# Editing a nanobody against a Paracoccus recombinase family protein

The target was a recombinase family protein from Paracoccus, possibly a single domain of it. Its site spanned helices, strands and loops, mixing hydrophobic side chains with charged, mostly acidic ones.

Target sequence: MIMRKKRMKLRVAIYAHTSKKRDNIHEQIYNCRIFAIEQGWQTFDIFLDENLLDIRTDRPDLSLLKLEAAAGYFDIVLCDHSDRITPNIWEIRDFLVNLHNCGVRSWSVKEGSLHGMRVWLQETLPDLDNPADG

Starting nanobody: QVQLVESGGGLVQPGGSLRLSCAASGIIFSKFGVGWYRQAPGKQRELVARSRHDGRILYADSVKGRFTISRDNDKSTVYLQMNSLKPEDTAVYYCNIKGYDLEYDYRVDSWGQGTQVTVSS

Modelled complex:
Amino acid sequence: MIMRKKRMKLRVAIYAHTSKKRDNIHEQIYNCRIFAIEQGWQTFDIFLDENLLDIRTDRPDLSLLKLEAAAGYFDIVLCDHSDRITPNIWEIRDFLVNLHNCGVRSWSVKEGSLHGMRVWLQETLPDLDNPADG
Amino acid sequence: QVQLVESGGGLVQPGGSLRLSCAASGIIFSKFGVGWYRQAPGKQRELVARSRHDGRILYADSVKGRFTISRDNDKSTVYLQMNSLKPEDTAVYYCNIKGYDLEYDYRVDSWGQGTQVTVSS
């Protein structure tokens, strides 16, 4: 029985990433915030990594985002474009699958829901390191 | 100019306890997540525990049930109570405060100097 349910407030993790000085972290955050407002998503936290000069590969805020998503603290992960997470097709597949398995939906301002991308990547790039038994 | 000062580290026998403290200055402490990371020699720095700005808490699996994080926003201080310590807990422990202030549109990501915890017989 559903007596009274307040309007669900989805908890959004916004992720922004830059690797060059010309990349604008504030533009990504602005685009994501406007997109979230248009979707009716008003509760969000900002995670960001800046890797100037392309010689740094550590992504501490992305790592923290993954841990907090696994802990059930977010309902949605939002980025400006999926390549802000990673341009690597195997890495983005694993990211989207892992978040999906935590109950977290992935979205992109430029691409919309990443549900279709996740499904397509799972069918196209099967996880050969995970045996079918199990 | 955010400043973080850790204290409370030391040498302890296996099974023992320590309480770490980290006092912050130069920041509106309650707006940000605060937490503890640790780094053993030759290893990458890893998250131990984090208290989010909204009060929710995250622990590394290796410390769940043994460590307790708490924060006192009035004193701008975060604590780590470490019980049932094991030799594998030996590391430098770092306080970190981080987050994004949506009101003023700026990032904070600051670290303390670290405090050594050594667990050995």
């Amino acid at each position: 029985m559903i007596m009274r349910k307040k309007r669900m407030k989805l908890r959004v993790a916004i992720y922004a990433h830059t690797s060059k000085k010309r990349d604008n972290i504030h533009e990504q955050i602005y685009n994501c915030r406007i997109f979230a407002i248009e979707q009716g998503w008003q509760t969000f936290d900002i995670f960001l990594d800046e890797n100037l000069l392309d010689i740094r590969t550590d992504r501490p805020d992305l790592s923290l985002l993954k841990l907090e998503a696994a802990a059930g603290y977010f309902d949605i992960v939002l980025c400006d474009h999926s390549d802000r997470i990673t341009p690597n097709i195997w890495e983005i597949r694993d990211f989207l699958v892992n978040l999906h398995n935590c109950g977290v939906r992935s979205w992109s301002v430029k691409e919309g829901s990443l549900h279709g991308m996740r499904v397509w990547l799972q069918e196209t790039l099967p996880d050969l390191d995970n045996p079918a038994d199990g | 100019q955010v400043q973080l000062v850790e204290s409370g580290g030391g040498l302890v026998q296996p099974g023992g306890s320590l309480r770490l403290s980290c006092a912050a200055s130069g920041i509106i402490f309650s707006k940000f997540g605060v937490g503890w990371y640790r780094q053993a020699p030759g290893k990458q720095r890893e998250l131990v525990a984090r208290s989010r700005h909204d009060g929710r808490i995250l622990y590394a699996d290796s410390v769940k049930g043994r460590f307790t994080i708490s924060r006192d926003n009035d004193k701008s201080t975060v604590y780590l109570q470490m019980n049932s310590l094991k030799p594998e807990d030996t590391a430098v422990y770092y306080c970190n405060i981080k987050g994004y202030d949506l009101e003023y549109d700026y990032r904070v990501d600051s670290w303390g100097q670290g405090t050594q915890v050594t667990v050995s017989s």

All structures and binding outcomes were computed rather than measured. Numbering is sequential along each chain and follows no antibody scheme. Edited positions always belong to the binder, where they lay in the loops CDR2 and CDR3.

## Design 1: R50K, R56L, Y100L

Together, R to K at position 50, R to L at position 56 and Y to L at position 100 were expected to weaken the complex greatly. In CDR2, K50 lost the salt bridge to target E68, while L56 touched target F44 as well as Y73. In CDR3, Y100 had covered target I29, I46 and L48, but the smaller leucine reached only I46, a plausible cost. The starting design was kept.

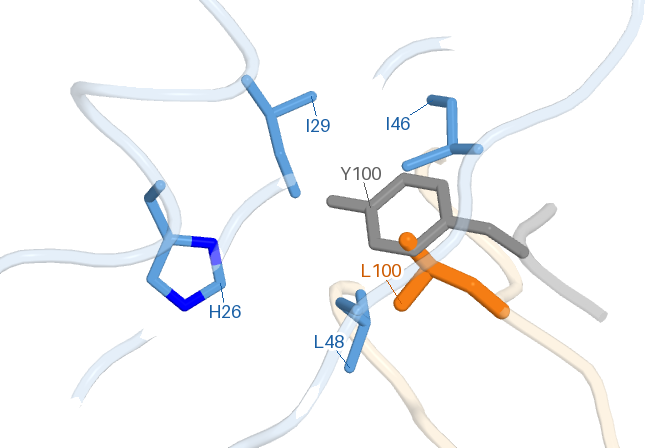
Y to L at position 100 beside target I29, I46 and L48, with the old side chain gray, the new orange and target residues blue. Dashes in these pictures mark polar contacts in a single prediction; some don't hold up in repeat predictions, and the text doesn't count them.

## Design 2: R52F, R56F, K98N

Against the start, R to F at positions 52 and 56 with K to N at position 98 ranked far lower for predicted binding. R52 in CDR2 had paired with target D45 and E68, and K98 in CDR3 with target D61. No reliable pose emerged, perhaps because neutral replacements could not balance those acids.

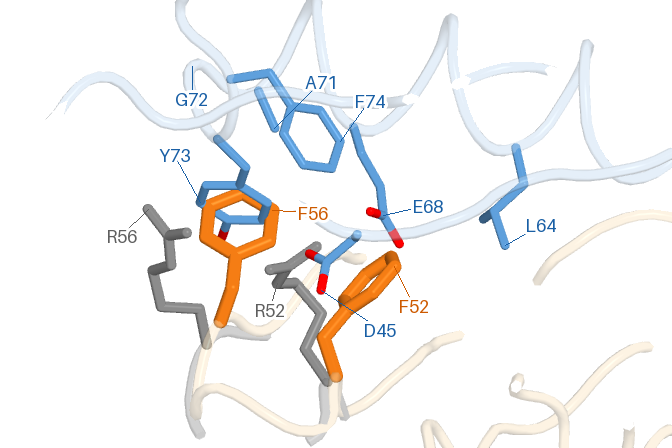
R to F at positions 52 and 56, overlaid on the earlier pose near target D45, E68 and Y73.

## Design 3: R56Q, I57L

Incorporating R to Q at position 56 and I to L at position 57 was predicted to boost affinity. Q56 still rested against target Y73 but no longer placed a positive charge near target R11, which probably relieved repulsion. L57 preserved the backbone hydrogen bond to target Y73. This became the best design so far.

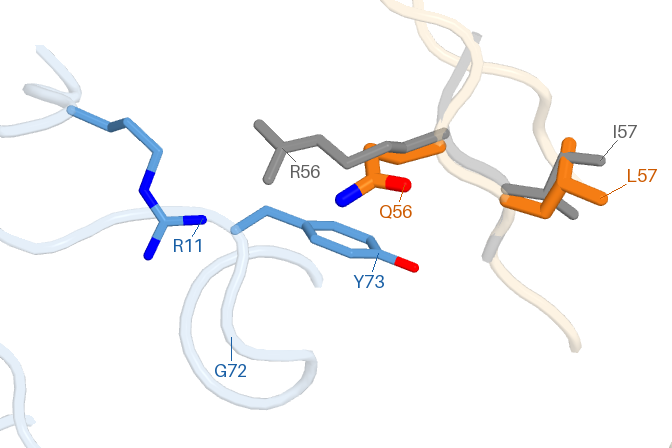
R to Q at position 56 and I to L at position 57, near target R11 and Y73.

## Design 4: Q56R, L102R

With Q to R at position 56 and L to R at position 102, modelled affinity fell. The like charge near target R11 returned. In CDR3, L102 had lain against target R33, F44 and I46, whereas arginine kept only F44 and hydrogen-bonded to the target Q42 backbone, possibly a poor exchange for nonpolar packing. Neither edit was kept.

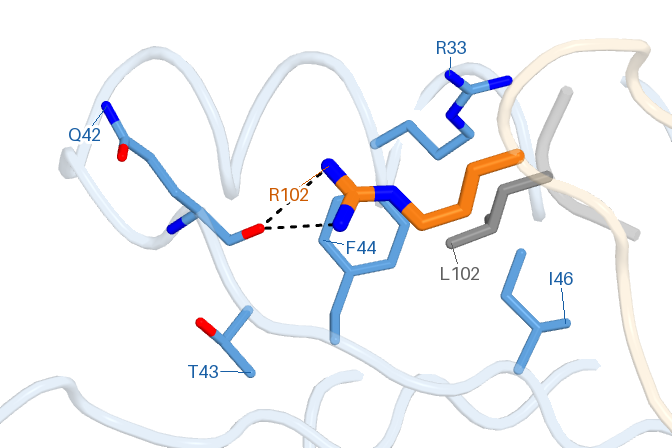
L to R at position 102, near target Q42, F44 and I46.

## Design 5: R50K, L58A

The design with R to K at position 50 and L to A at position 58 was predicted to bind far less tightly. It could not be placed reliably and was dropped. Alanine may have been too short to replace L58 against target L67, and lysine had already failed to retain the bridge to target E68.

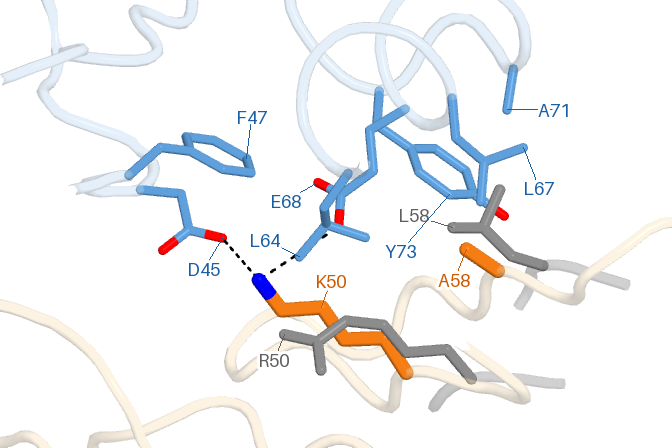
R to K at position 50 and L to A at position 58, near target L64, L67 and E68.

## Design 6: Y100W, L102W, R107K

Y to W at position 100, L to W at position 102 and R to K at position 107 were expected to weaken the complex. W100 kept tyrosine's partners, and W102 traded target F44 for T43. K107, also in CDR3, still paired with target D61, but its hydrogen bond moved from the backbone of target L48 to that of I46. These modest shifts did not clearly explain the decline, and the edits were discarded.

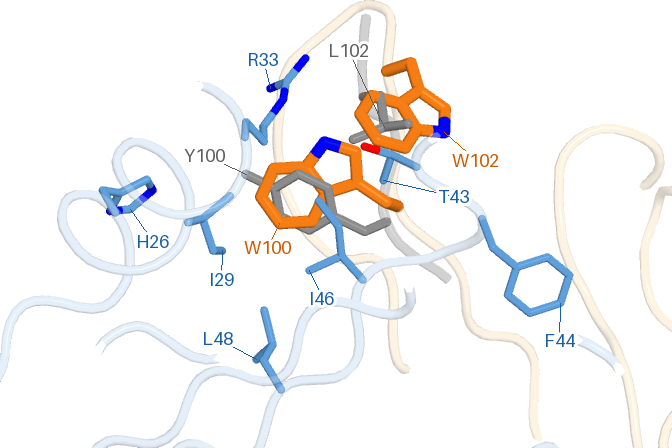
Y to W at position 100 and L to W at position 102, near target I29, R33 and I46.

## Design 7: R52L, L57Y

Benchmarked against design 3, R to L at position 52 with L to Y at position 57 ranked far lower for computed binding. The pose was uncertain. Position 57 had bonded through its backbone, so the likelier loss was R52, which had supplied both salt bridges and packing against target Y73 and F74.

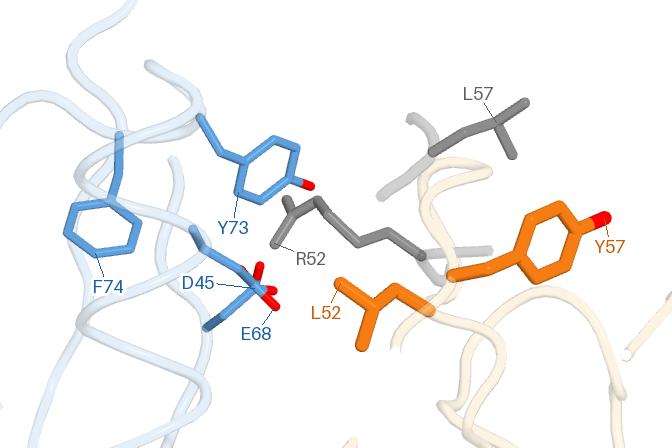
R to L at position 52 and L to Y at position 57, near target E68, Y73 and F74.

## Design 8: R52Y, R107M

Incorporating R to Y at position 52 and R to M at position 107 sharply reduced predicted affinity. No dependable pose was found. Both replacements could offer packing, but neither could reproduce the arginines' salt bridges to target D45, E68 and D61. Design 3 was retained.

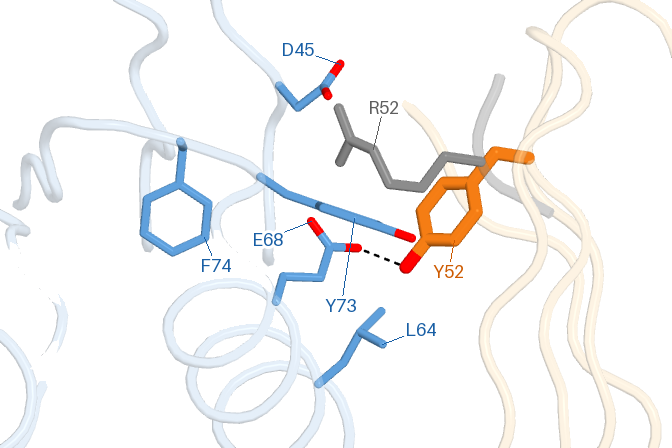
R to Y at position 52, near target D45, E68 and Y73.

## Design 9: R52Y, R107N

When the binder carried R to Y at position 52 and R to N at position 107, its expected affinity fell steeply. The pose was again unresolved. Neither a polar nor a hydrophobic residue at 107 rescued a design with Y52, consistent with a need for positive charge at one or both positions.

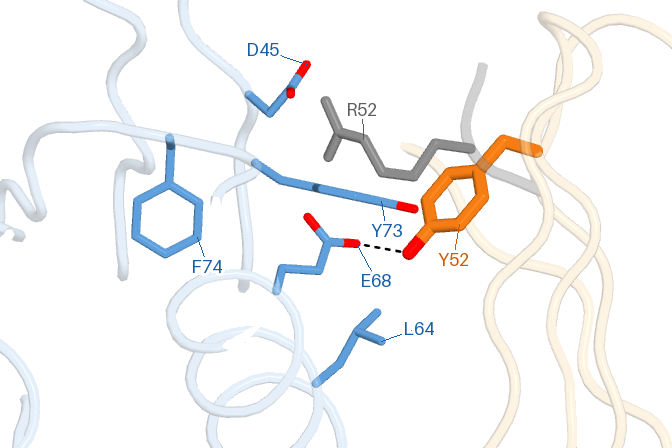
R to Y at position 52, among target D45, L64, E68 and F74.

## Design 10: H53S, Q56R, L102Y

The design with H to S at position 53, Q to R at position 56 and L to Y at position 102 was modelled as binding far less tightly than design 3. S53 lost histidine's hydrogen bond to target D45, R56 approached target R11, and Y102 missed target F44. Binder D105 and R107 also lost bridges to target R33 and D61, although both found new partners. No single cause could be separated.

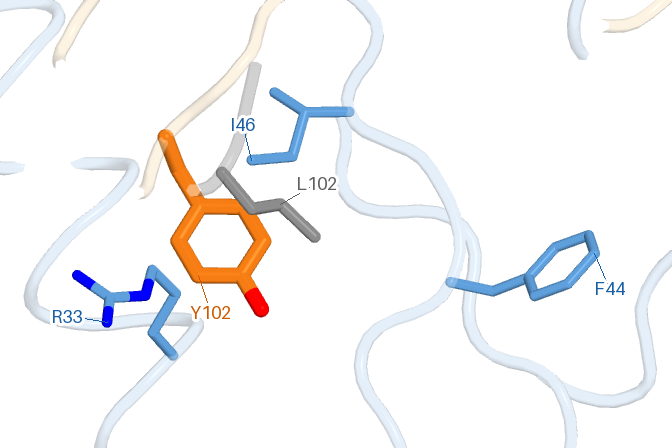
L to Y at position 102, near target R33, F44 and I46.

## Design 11: Q56R, Y100W, D105G

Q to R at position 56, Y to W at position 100 and D to G at position 105 were expected to weaken the complex severely. Tryptophan gained no partners, and glycine removed a CDR3 salt bridge to target R33. Greater loop flexibility and renewed repulsion from target R11 may have contributed. None of the edits was kept.

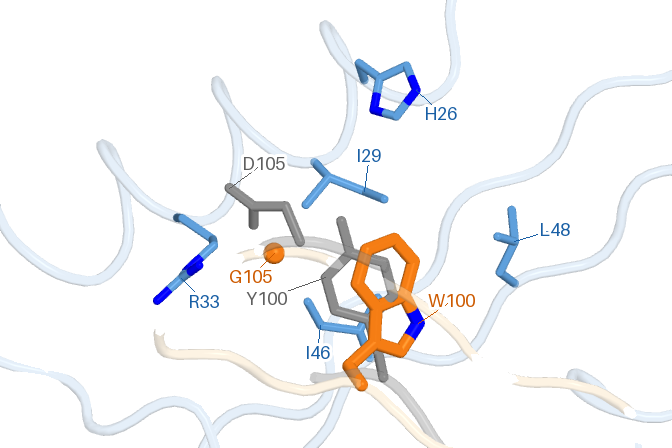
Y to W at position 100 and D to G at position 105, near target I29, R33 and L48.

## Design 12: H53S, Q56R, L102R

Compared with design 3, H to S at position 53, Q to R at position 56 and L to R at position 102 ranked far lower for predicted binding. The arginines behaved as in design 4, which differed only in retaining H53. Serine therefore appeared to add a penalty in this setting: it made no stable contact, and binder Y100 lost touch with target L48.

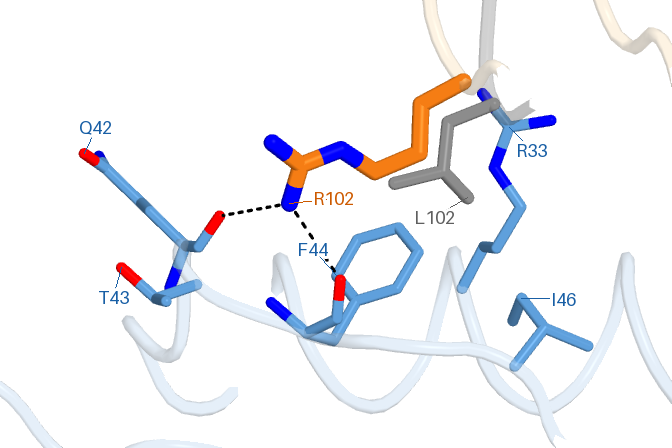
L to R at position 102, beside target R33, Q42 and F44.

## Design 13: R50N, R52Q

Incorporating R to N at position 50 and R to Q at position 52 greatly reduced computed affinity. Both arginines had paired with target E68. The shorter, neutral amides probably left that acid without a countercharge, although no trustworthy pose was available to confirm this. Design 3 remained the best design so far.

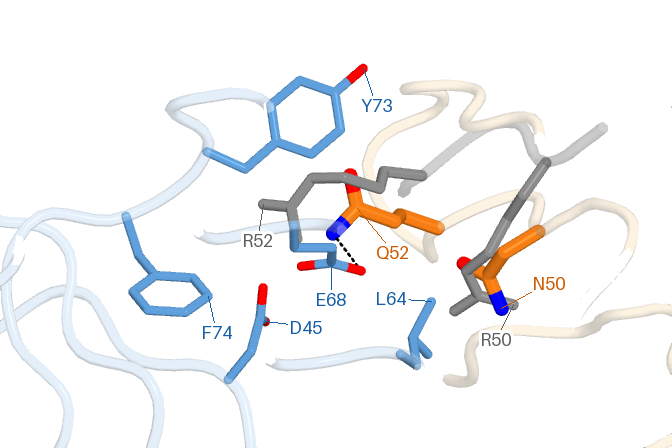
R to N at position 50 and R to Q at position 52, near target D45, L64 and E68.

## Design 14: R50W, H53F, L102I

With R to W at position 50, H to F at position 53 and L to I at position 102, predicted affinity rose. W50 lay against target L64 without the former salt bridge, and F53 had no lasting contact. I102 met target T43, F44 and I46 and formed a backbone hydrogen bond to R33. Binder framework residues Y37 and Q44 gained hydrogen bonds to target P60 and T57.

A better overall fit may have outweighed the losses, which included the bridges from binder R52 to target D45 and from binder D105 to target R33. All three edits were carried forward.

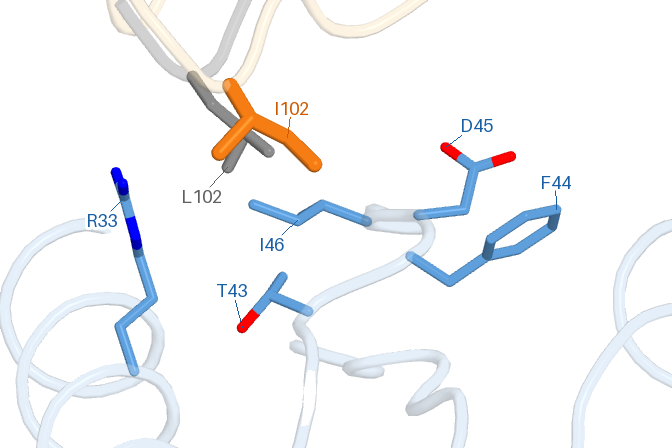
L to I at position 102, near target R33, T43, F44 and I46.

## Design 15: W50V, I102P

The design with W to V at position 50 and I to P at position 102 was predicted to bind less tightly than design 14. The smaller valine still reached target L64. Proline lost target T43 and F44 and the hydrogen bond to R33. Its rigid ring may have reshaped CDR3, since binder R107 also lost its hydrogen bond to target L48.

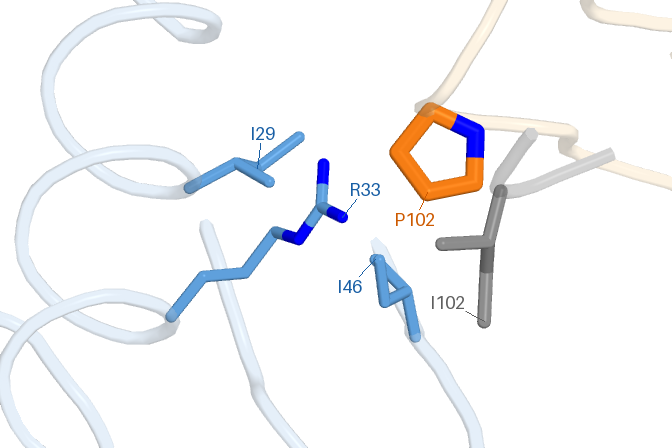
I to P at position 102 near target I29, R33 and I46, with the old binder overlaid on the new pose.

## Design 16: Y59F, R107I

Y to F at position 59 and R to I at position 107 were expected to weaken the complex. Either ring at 59, in CDR2, only grazed target L67. I107 lay against target I46 and L48 but gave up salt bridges to E50 and D61 and the hydrogen bond to the L48 backbone, probably the greater cost. Neither edit was kept.

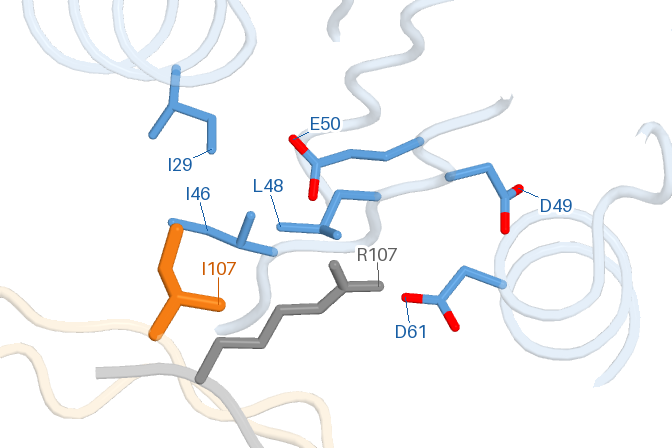
R to I at position 107, near target I46, L48, E50 and D61.

## What this target wants from a binder

Design 14 was the overall best in predicted binding, differing from the start by W50, F53, Q56, L57 and I102.

Final sequence: QVQLVESGGGLVQPGGSLRLSCAASGIIFSKFGVGWYRQAPGKQRELVAWSRFDGQLLYADSVKGRFTISRDNDKSTVYLQMNSLKPEDTAVYYCNIKGYDIEYDYRVDSWGQGTQVTVSS

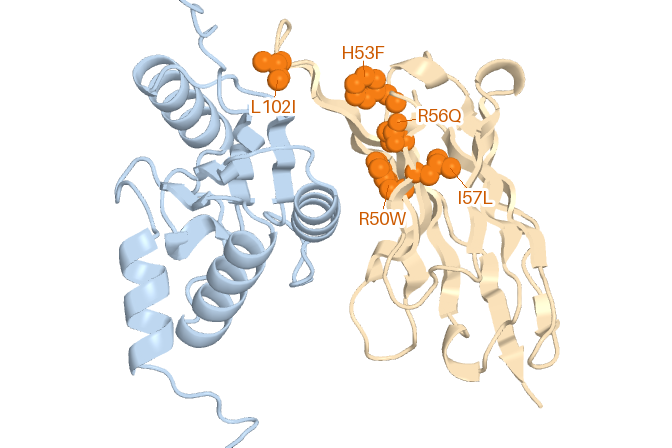
The final complex, with the target pale blue, the binder pale orange and side chains that differ from the start as orange spheres.

The predictions favored positive side chains facing the target's acids: binder R52 at E68, K98 at D61, and R107 at E50 and D61. They also favored two hydrophobic patches. Binder Y100 and I102 covered target I29, F44, I46 and L48, while binder L47, W50 and L58 covered target L64 and L67. The framework extended the interface around target D58 and P60.

Because edits came in groups, preferences at single positions remained inferences. Every design that replaced R52 lost a reliable pose, whereas position 50 could exchange its charge for a large aromatic ring. The predictions favored neutral glutamine at 56 and disfavored designs that restored arginine there, put serine at 53, replaced Y100 or R107, or placed arginine, an aromatic residue or proline at 102.